# Nanobody design review: a MoaD/ThiS family protein from Nesterenkonia

Target, a MoaD/ThiS family protein from Nesterenkonia: MGEVTVRLYAAAAEAAGTHQLGLQLPHDPAPLQQLITQLQKTVPAASDSATSSSTAASGTSPSLQRVCDQSSFLINGTRAAVDTGQVRAGDVVDVLPPFAGG

Starting binder, a 126-residue nanobody (VHH): EVQLVESGGGLVQAGDSLRLSCTASGRTSSIFAMAWFRQAPGKEREFVSVIYRRYGITDYADSVRGRFSISADSAKNTVYLQMNSLKPEDTAVYYCAVQTRRYARLRYAPEYFDHWGQGTQVTVSS

Predicted complex (target, then binder):
Amino acid sequence: MGEVTVRLYAAAAEAAGTHQLGLQLPHDPAPLQQLITQLQKTVPAASDSATSSSTAASGTSPSLQRVCDQSSFLINGTRAAVDTGQVRAGDVVDVLPPFAGG
Amino acid sequence: EVQLVESGGGLVQAGDSLRLSCTASGRTSSIFAMAWFRQAPGKEREFVSVIYRRYGITDYADSVRGRFSISADSAKNTVYLQMNSLKPEDTAVYYCAVQTRRYARLRYAPEYFDHWGQGTQVTVSS
Repeated sequence: MGEVTVRLYAAAAEAAGTHQLGLQLPHDPAPLQQLITQLQKTVPAASDSATSSSTAASGTSPSLQRVCDQSSFLINGTRAAVDTGQVRAGDVVDVLPPFAGG
Repeated sequence: EVQLVESGGGLVQAGDSLRLSCTASGRTSSIFAMAWFRQAPGKEREFVSVIYRRYGITDYADSVRGRFSISADSAKNTVYLQMNSLKPEDTAVYYCAVQTRRYARLRYAPEYFDHWGQGTQVTVSS
């Protein structure tokens, strides 16, 4: 079992509430898509949970899910596609919204 | 209702390591996040580290990143804080705290944590 470091930039950091996270992998290696899904589970989507909490998103900022849908991802500095990327323990994943990739 | 008990504090020297434990009891199924905070004399309580054990997510304050490591034993409802390379500025009362609700984004300020332990003293001499 191991941990991946996820660094969140710009709109991704704002949507998540932090600039960096550790994620524990259930197996090594793991699909990048699985890591992204795991990340999104810690923060409820405001529109999907509108009836469950008055403390949902407090502004017009997009959800972490929506930001990730428009983001590029680097694994250890190398661009990776969400549907084919693989991560392993000790990797660093950068989540780069469109303007951060500039 | 959730009760939290911390242990593992003590007096150590700069450069030493120490491991804190926090055990949760009561209605532990309602816990979404378990965190460590600390309060030095004359200062406000500050965030140290958090774990969302259900999701395998961890985070740290910048002042401790790379030196402290948070982990959990879900079978024992226990969270640990491994503190390495301790400095005199790490001297504080360390508190375990939990969130029993989810927020639209990650929230690390003390007002977002609804159950707290009594605290354990960590003193790091130079």

Every structure and binding outcome here is a computed prediction rather than an experimental measurement. Residues are numbered sequentially along each chain, without an antibody numbering scheme.

The site combines a target strand running from Q20 to Q24, the neighbouring strand residue E3, helical positions including A16, Q38, K41 and T42, and the loops that follow those helices. In the starting model, the binder's CDR2 lies along the strand, with backbone hydrogen bonds from G56 to target Q24 and from T58 to target G22. Between them, binder I57 rests against target L21, L23 and T42. CDR3 reaches the target around A16 to T18 and K41 to P44.

Each design is made from, and compared with, the best one so far, called the incumbent.

## 1. L106W

The predicted effect of L106W on affinity is detrimental. The binder's L106, in CDR3, sits against target A16 and V43 and forms a backbone hydrogen bond with A16. With tryptophan there, the complex cannot be modelled with confidence, so the new contacts are unknown. A hydrophobic residue suits these neighbours, but the rigid double ring may be too large for the space. The starting binder remains the incumbent.

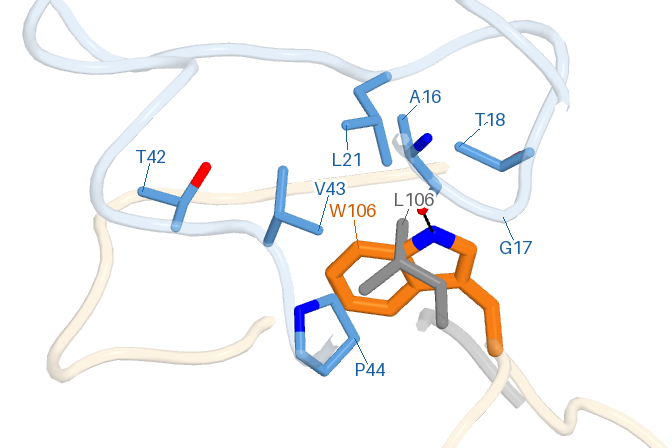
Close-up of L106W with target A16, T18, L21, T42 and V43, showing the old side chain in gray, the new one in orange and the target's residues in blue. Throughout, dashed lines are the polar contacts of just the one model drawn; the text goes by what most predictions agree on, which may be fewer bonds.

## 2. F32Y/I57V/A104S

For F32Y/I57V/A104S, the model predicts greatly improved binding to the target. In CDR1, F32 has no stable contact with the target, whereas the added hydroxyl lets Y32 hydrogen-bond to the backbone of target T42. In CDR2, V57 is one carbon smaller than isoleucine yet still lies against target L21, L23 and T42. In CDR3, S104 only grazes target A15, V43 and P44, as alanine does, and now brushes A46 too. The binder's unchanged Y52 also settles against target T42.

The new contacts around T42 offer a plausible explanation, but the gain cannot be assigned to any one substitution. All three are carried forward in the new incumbent.

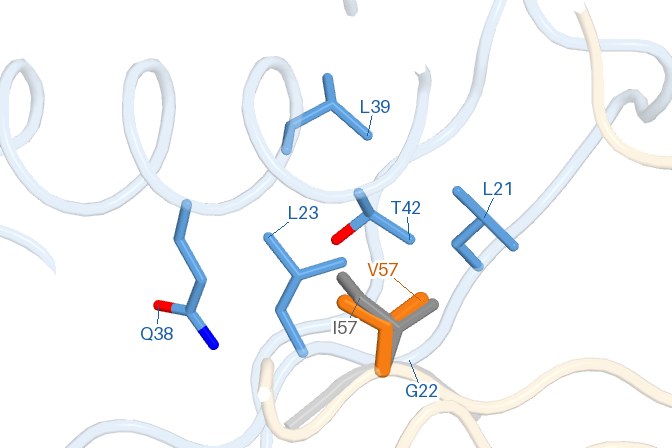
Close-up of I57V with target L21, L23, Q38, L39 and T42.

## 3. L106F

With L106F, the modelled complex seems more tightly bound. In the incumbent, binder L106 contacts target A16, L21 and V43. Phenylalanine keeps these contacts and the backbone bond to A16, and extends to target T18 and T42, while binder Y108 loses its close packing against T18.

Taken with design 1, this suggests a largely hydrophobic hollow of limited size, which a single aromatic ring fills better than leucine and which tryptophan overfills. L106F joins the incumbent.

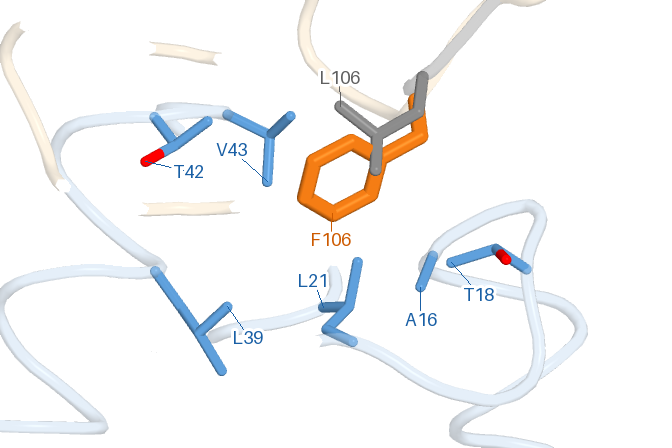
Close-up of L106F with target A16, T18, L21, L39, T42 and V43.

## 4. Y108Q

Carrying Y108Q, the binder is severely impaired in predicted binding relative to the incumbent. Its Y108, in CDR3, makes only glancing contact with target T18 and L21, and glutamine retains just the touch on T18. So small a change in contacts does not explain so large a loss. The ring may help hold CDR3 in shape or shelter the edge of the hydrophobic patch, jobs a flexible polar side chain would do poorly. Tyrosine stays.

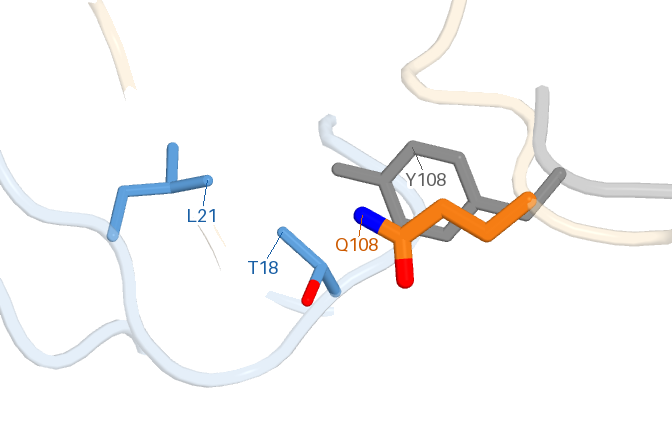
Close-up of Y108Q with target T18 and L21.

## 5. Y103H

Think of Y103H as a downgrade to predicted binding. The binder's Y103, in CDR3, skims target T42, V43 and P44, while histidine reaches only V43 and P44. These contacts are too light to settle the cause, although a smaller, more polar ring may cover this mostly nonpolar surface less well. The incumbent is unchanged.

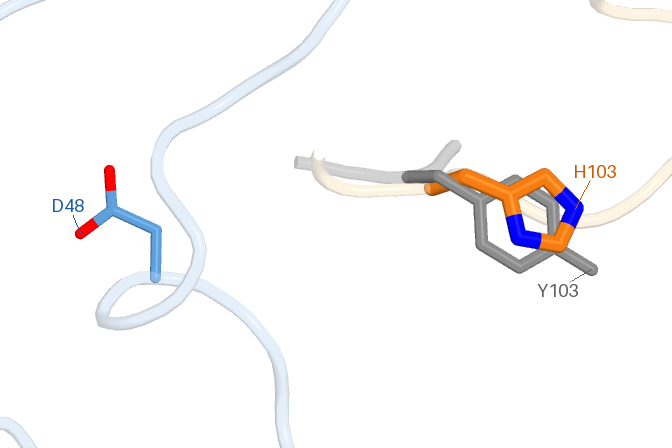
Close-up of Y103H with target D48.

## 6. Y52R

The binder carrying Y52R is predicted to underperform the incumbent by a wide margin. Y52, in CDR2, rests on target T42, and the arginine variant yields no reliable bound arrangement. Target T42 is closely surrounded by the binder's Y55, V57 and F106, so a likely difficulty is placing a long, charged side chain in a sheltered spot that suits an aromatic ring. Y52 is retained.

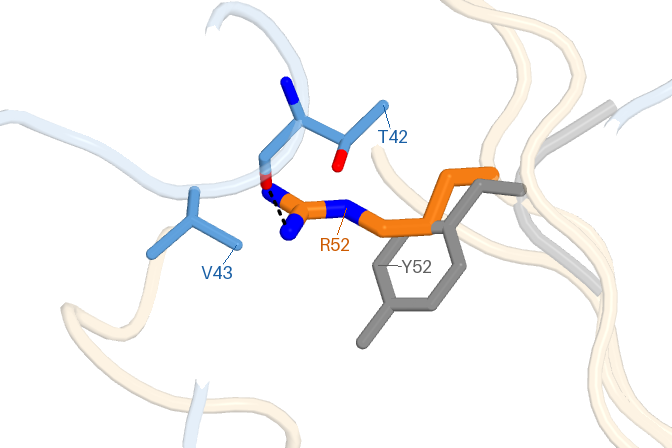
Close-up of Y52R with target T42 and V43.

## 7. G56H/V57T/R102H

The computed effect of G56H/V57T/R102H on affinity is strongly detrimental. The backbone hydrogen bond between binder G56 and target Q24 disappears, leaving H56 in only faint contact with target G22 and Q24. T57 keeps valine's packing against target L23 and T42, adds contact with L21, and hydrogen-bonds to T42. In CDR3, H102 lies against target P44 as arginine does. Elsewhere, binder R54 gains a hydrogen bond to the backbone of target K41.

The new hydrogen bonds do not rescue the design. Disturbed backbone pairing and a hydroxyl placed beside the target's leucines are both possible costs, and this design cannot separate them. None of the substitutions is kept.

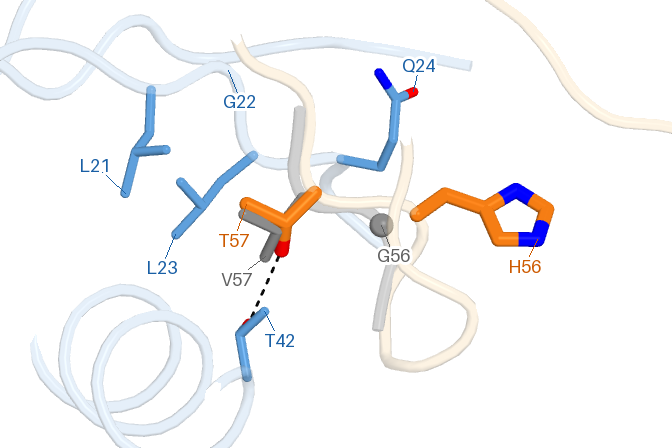
Close-up of V57T and G56H with target L21, G22, L23, Q24 and T42.

## 8. Y103E/R107Y/Y108M

For Y103E/R107Y/Y108M, the model predicts severely impaired binding. All three CDR3 positions touch the target only lightly in the incumbent: Y103 at target T42 to P44, R107 at T51, and Y108 at T18 and L21. The variant has no dependable docked structure from which to read new contacts.

Together, the substitutions remove a positive charge and add a negative one near target D48, and they replace both existing tyrosines. Charge repulsion or a reshaped loop could be responsible. The incumbent stands.

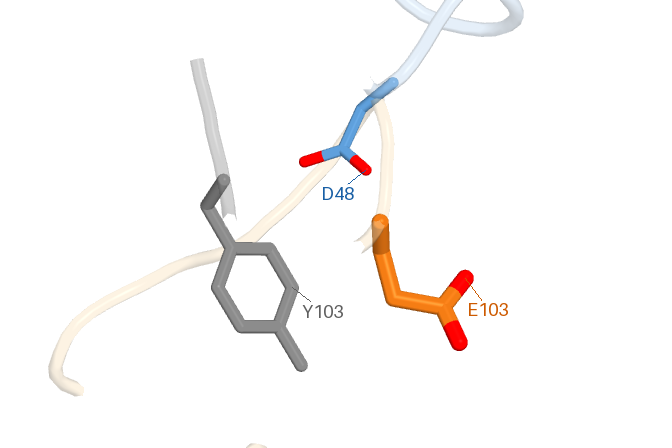
Close-up of Y103E with target D48, with the variant laid onto the earlier design's pose.

## 9. Y55D/Y103W/Y108M

With Y55D/Y103W/Y108M, the complex is predicted to be far more loosely bound. The binder's Y55, in CDR2, lies against target K41 and T42 and hydrogen-bonds through its backbone to Q38, while Y103 and Y108 make the light contacts already described. Once again, the variant cannot be placed on the target with confidence.

Aspartate might seem a natural partner for target K41, but it is short and costly to shield from water. This design also shares Y108M with design 8, which makes that substitution a suspect without isolating it. All three are dropped.

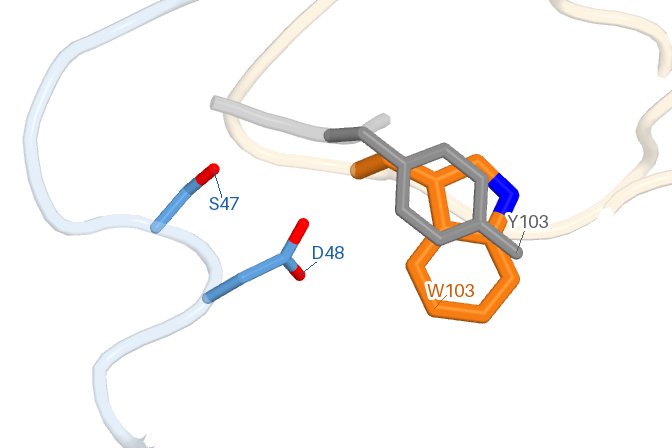
Close-up of Y103W with target S47 and D48, with the variant laid onto the earlier design's pose.

## 10. Y108N

Carrying Y108N, the binder is impaired in predicted binding compared with the incumbent. Like glutamine in design 4, asparagine brushes target T18 and loses tyrosine's slight contact with L21. The penalty is smaller than for glutamine, a difference the contacts do not explain. Both results suggest that a polar amide is a poor replacement for this ring, and Y108 stays.

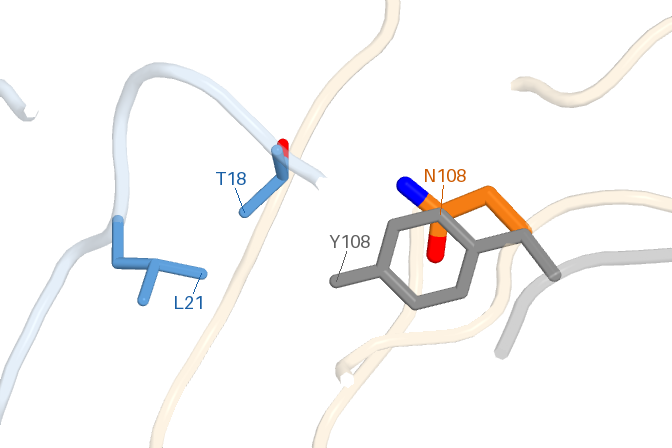
Close-up of Y108N with target T18 and L21.

## 11. T58K

Think of T58K as a step down in expected binding. In CDR2, T58 hydrogen-bonds to target E3 and to the backbone of G22, in addition to its own backbone pairing with G22. Lysine preserves the pairing and trades the other bonds for packing and a salt bridge with E3. Binder Y55 also gains a backbone bond to target Q24, and Y108 regains its packing on T18.

The contacts look favorable and so do not account for the result. An exposed salt bridge often gains little, because both charges are already well solvated and the lysine must give up mobility. T58K is not adopted.

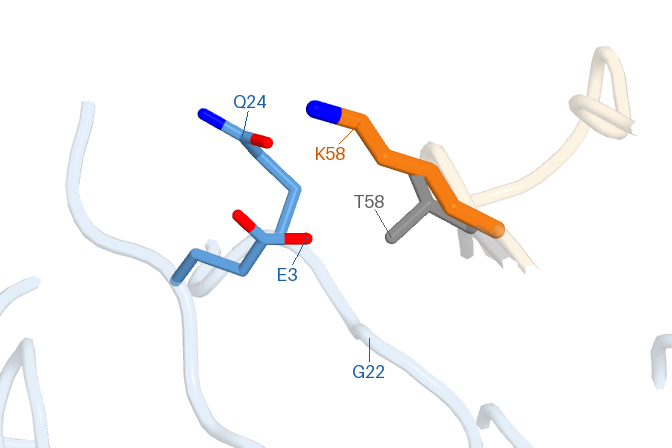
Close-up of T58K with target E3, G22 and Q24.

## 12. T58W

The binder carrying T58W outperforms the incumbent in predicted binding. Tryptophan also gives up threonine's side-chain hydrogen bonds while keeping the backbone pairing with target G22, but its ring spreads across target E3, G22, L23 and Q24. Binder R105 gains contact with target A16, and V57 loses its packing against L23.

Because target G22 has no side chain, it probably leaves a flat space on the strand that a broad ring can cover. That coverage appears to be worth more than the polar contacts of either threonine or lysine. T58W is carried forward in the new incumbent.

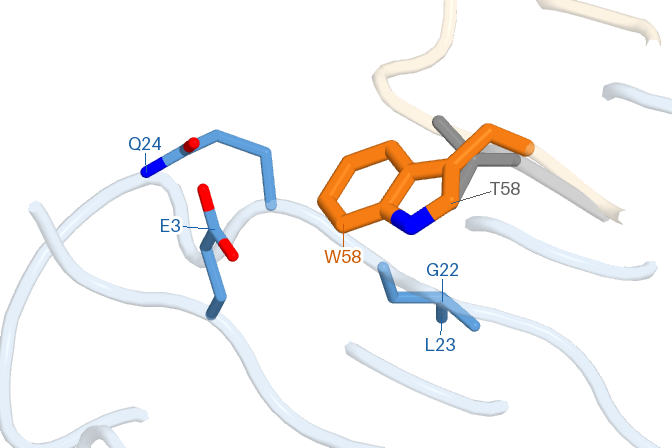
Close-up of T58W with target E3, G22, L23 and Q24.

## 13. Y55F

No effect on affinity is expected from Y55F. The binder's F55 keeps tyrosine's packing against target K41 and T42, along with the hydrogen bond to Q38. That bond uses the binder's backbone, which is consistent with the tyrosine hydroxyl being dispensable. With no gain, the incumbent keeps Y55.

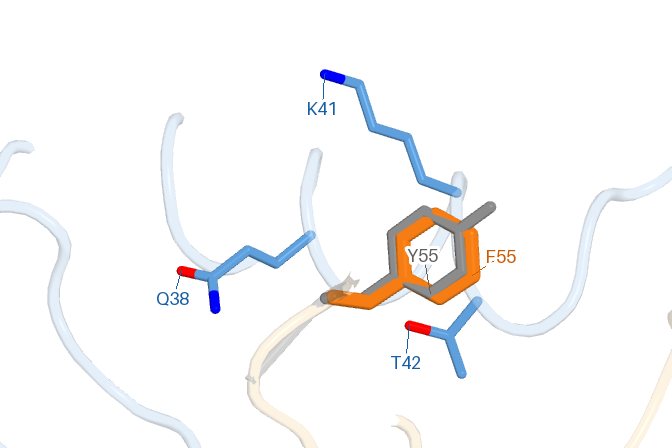
Close-up of Y55F with target Q38, K41 and T42.

## 14. Y103W

For Y103W, the model predicts essentially unaltered binding. Tyrosine and tryptophan both make only marginal contact with target T42, V43, P44 and D48. Since histidine fares worse, the position seems to favor a large aromatic ring without rewarding further bulk. The result also suggests that Y103W by itself does not explain the loss in design 9. Y103 is retained.

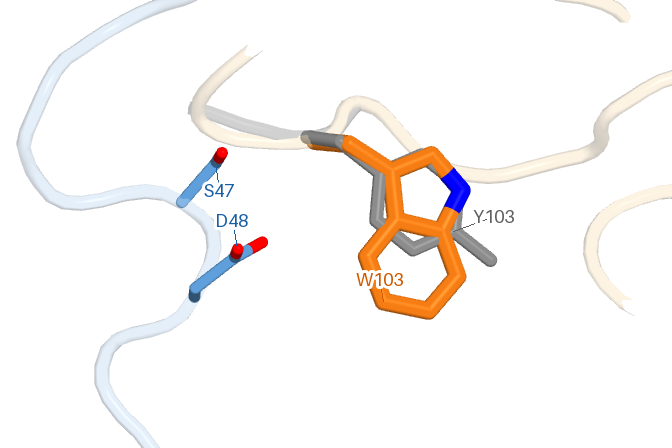
Close-up of Y103W with target S47 and D48.

## 15. G56I

With G56I, the modelled complex seems more loosely bound. Isoleucine keeps glycine's backbone hydrogen bond to target Q24 and adds packing against that residue, while binder V57 regains contact with target L21 and L23. The added contacts give no reason for a loss. Glycine can adopt backbone angles that strain other residues, so CDR2 may need it to turn comfortably here, a reading that also fits design 7. G56 stays.

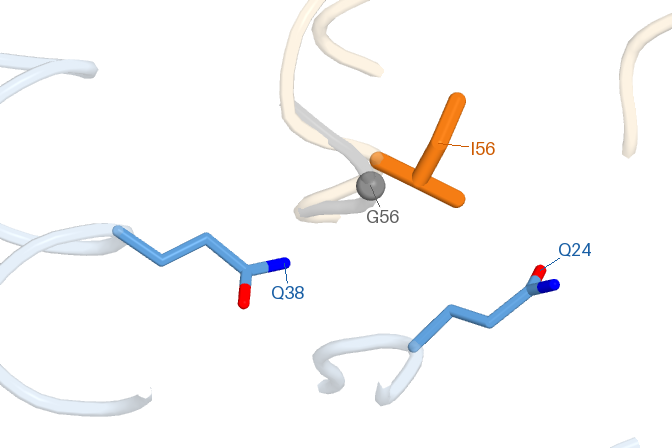
Close-up of G56I with target Q24 and Q38.

## 16. D59N

Carrying D59N, the binder is predicted to bind less well than the incumbent. D59, in CDR2, hydrogen-bonds to target T18 and lies against L21. Asparagine does both and adds a hydrogen bond to the backbone of target Q20. Binder V57 picks up contact with target L21, but the framework residue D62 loses its packing against target H19.

A charged carboxylate may be a stronger acceptor for T18 than a neutral amide, or the lost H19 contact may matter. The incumbent keeps D59.

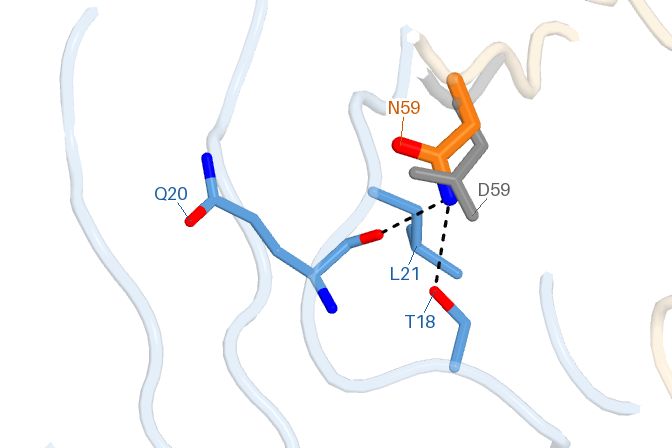
Close-up of D59N with target T18, Q20 and L21.

## 17. Y55F/D59N/Y108Q

Think of Y55F/D59N/Y108Q as a major downgrade to predicted binding. Each substitution repeats the contacts it makes alone. F55 preserves those with target Q38, K41 and T42, N59 adds the bond to the Q20 backbone, and Q108 loses the light touch on L21. Binder Y32 also re-forms its hydrogen bond to the backbone of target T42.

The outcome agrees with the single substitutions, where Y55F is neutral, D59N is unfavorable and Y108Q, tested on an earlier incumbent, is strongly unfavorable. The combination is set aside.

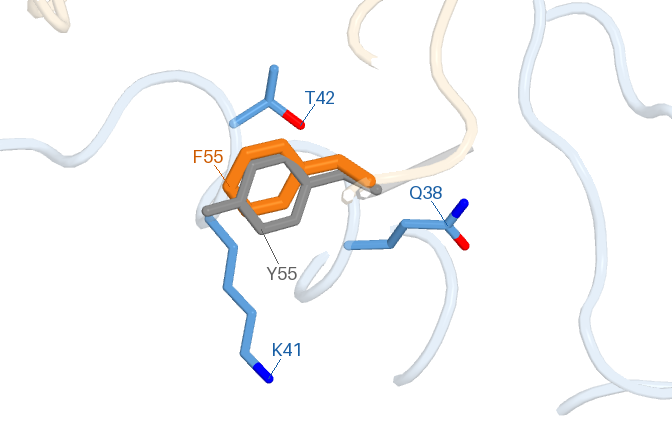
Close-up of Y55F with target Q38, K41 and T42.

## 18. R102K

The binder carrying R102K matches the incumbent in predicted binding. In this incumbent, R102 lies against target P44 and hydrogen-bonds to the backbone of K41. Lysine keeps the packing and the positive charge but loses the bond, which therefore seems to contribute little. R102 remains in place.

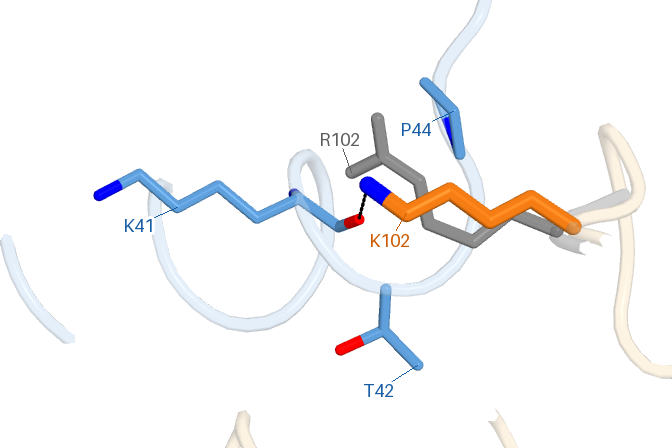
Close-up of R102K with target K41, T42 and P44.

## 19. Y55Q

Y55Q is expected to have no appreciable effect on affinity. Like tyrosine, the binder's Q55 lies against target K41 and T42 and keeps the backbone bond to Q38. Binder Y32 gains hydrogen bonds to the backbones of target K41 and T42. Position 55 thus appears to need no ring, perhaps because glutamine is long enough to cover the same surface. The incumbent is unchanged.

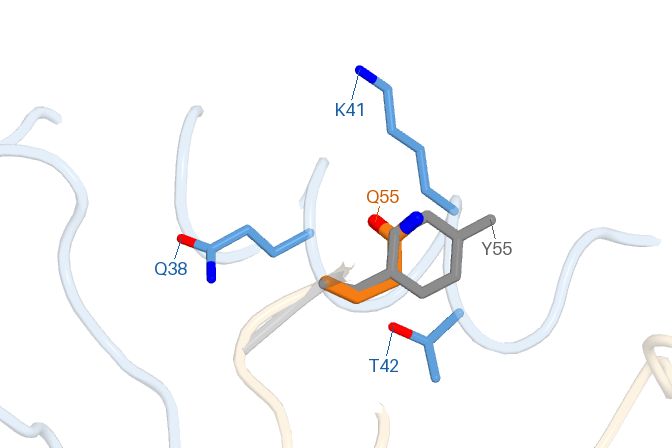
Close-up of Y55Q with target Q38, K41 and T42.

## The final design and what the target favors

The best binder is design 12, which carries F32Y/I57V/T58W/A104S/L106F and is predicted to bind far better than the starting nanobody.

Final sequence: EVQLVESGGGLVQAGDSLRLSCTASGRTSSIYAMAWFRQAPGKEREFVSVIYRRYGVWDYADSVRGRFSISADSAKNTVYLQMNSLKPEDTAVYYCAVQTRRYSRFRYAPEYFDHWGQGTQVTVSS

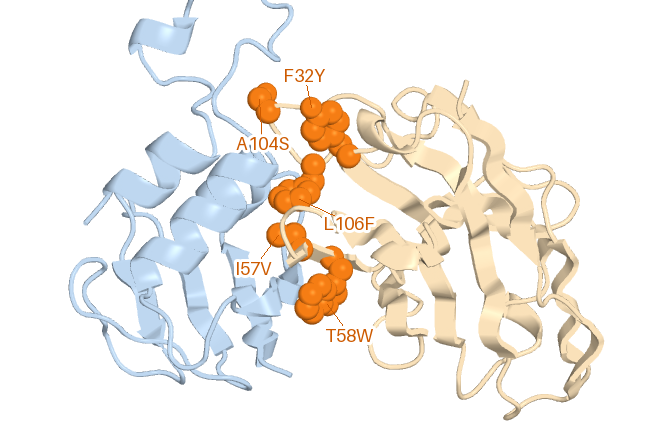
The whole final complex, with the target in pale blue, the binder in pale orange and the side chains that differ from the start as orange spheres.

The final interface is modelled with confidence. Besides the main CDR2 and CDR3 contacts, binder S104 hydrogen-bonds to target D48, R107 forms a salt bridge with D48, and R105 bonds to the E14 backbone. From the framework, D62 and R65 meet target H19 and Q20, respectively. None of these contacts is tested in isolation. The bond from binder Y32 to target T42 comes and goes between models and is absent from the final one.

The predictions favor a binder that pairs its CDR2 backbone with target G22 and Q24 and places well-fitted aromatic rings nearby. On the binder, that means tryptophan at 58 across the strand, phenylalanine at 106 among target A16, T18, L21, T42 and V43, and tyrosine at 52 against target T42. They also favor glycine at 56, aspartate at 59 facing target T18, and tyrosine at 108 despite its slight contact. Y32, V57 and S104 are supported only as a set.

There is predicted latitude at binder position 55 for tyrosine, phenylalanine or glutamine, at 102 for arginine or lysine, and at 103 for tyrosine or tryptophan. The predictions argue against tryptophan at 106, arginine at 52, lysine at 58, histidine at 103, a bulky residue at 56, and amides at 59 or 108. At this site, they favor close shape fit with intact backbone pairing, and an extra hydrogen bond or salt bridge is a poor guide to a better design.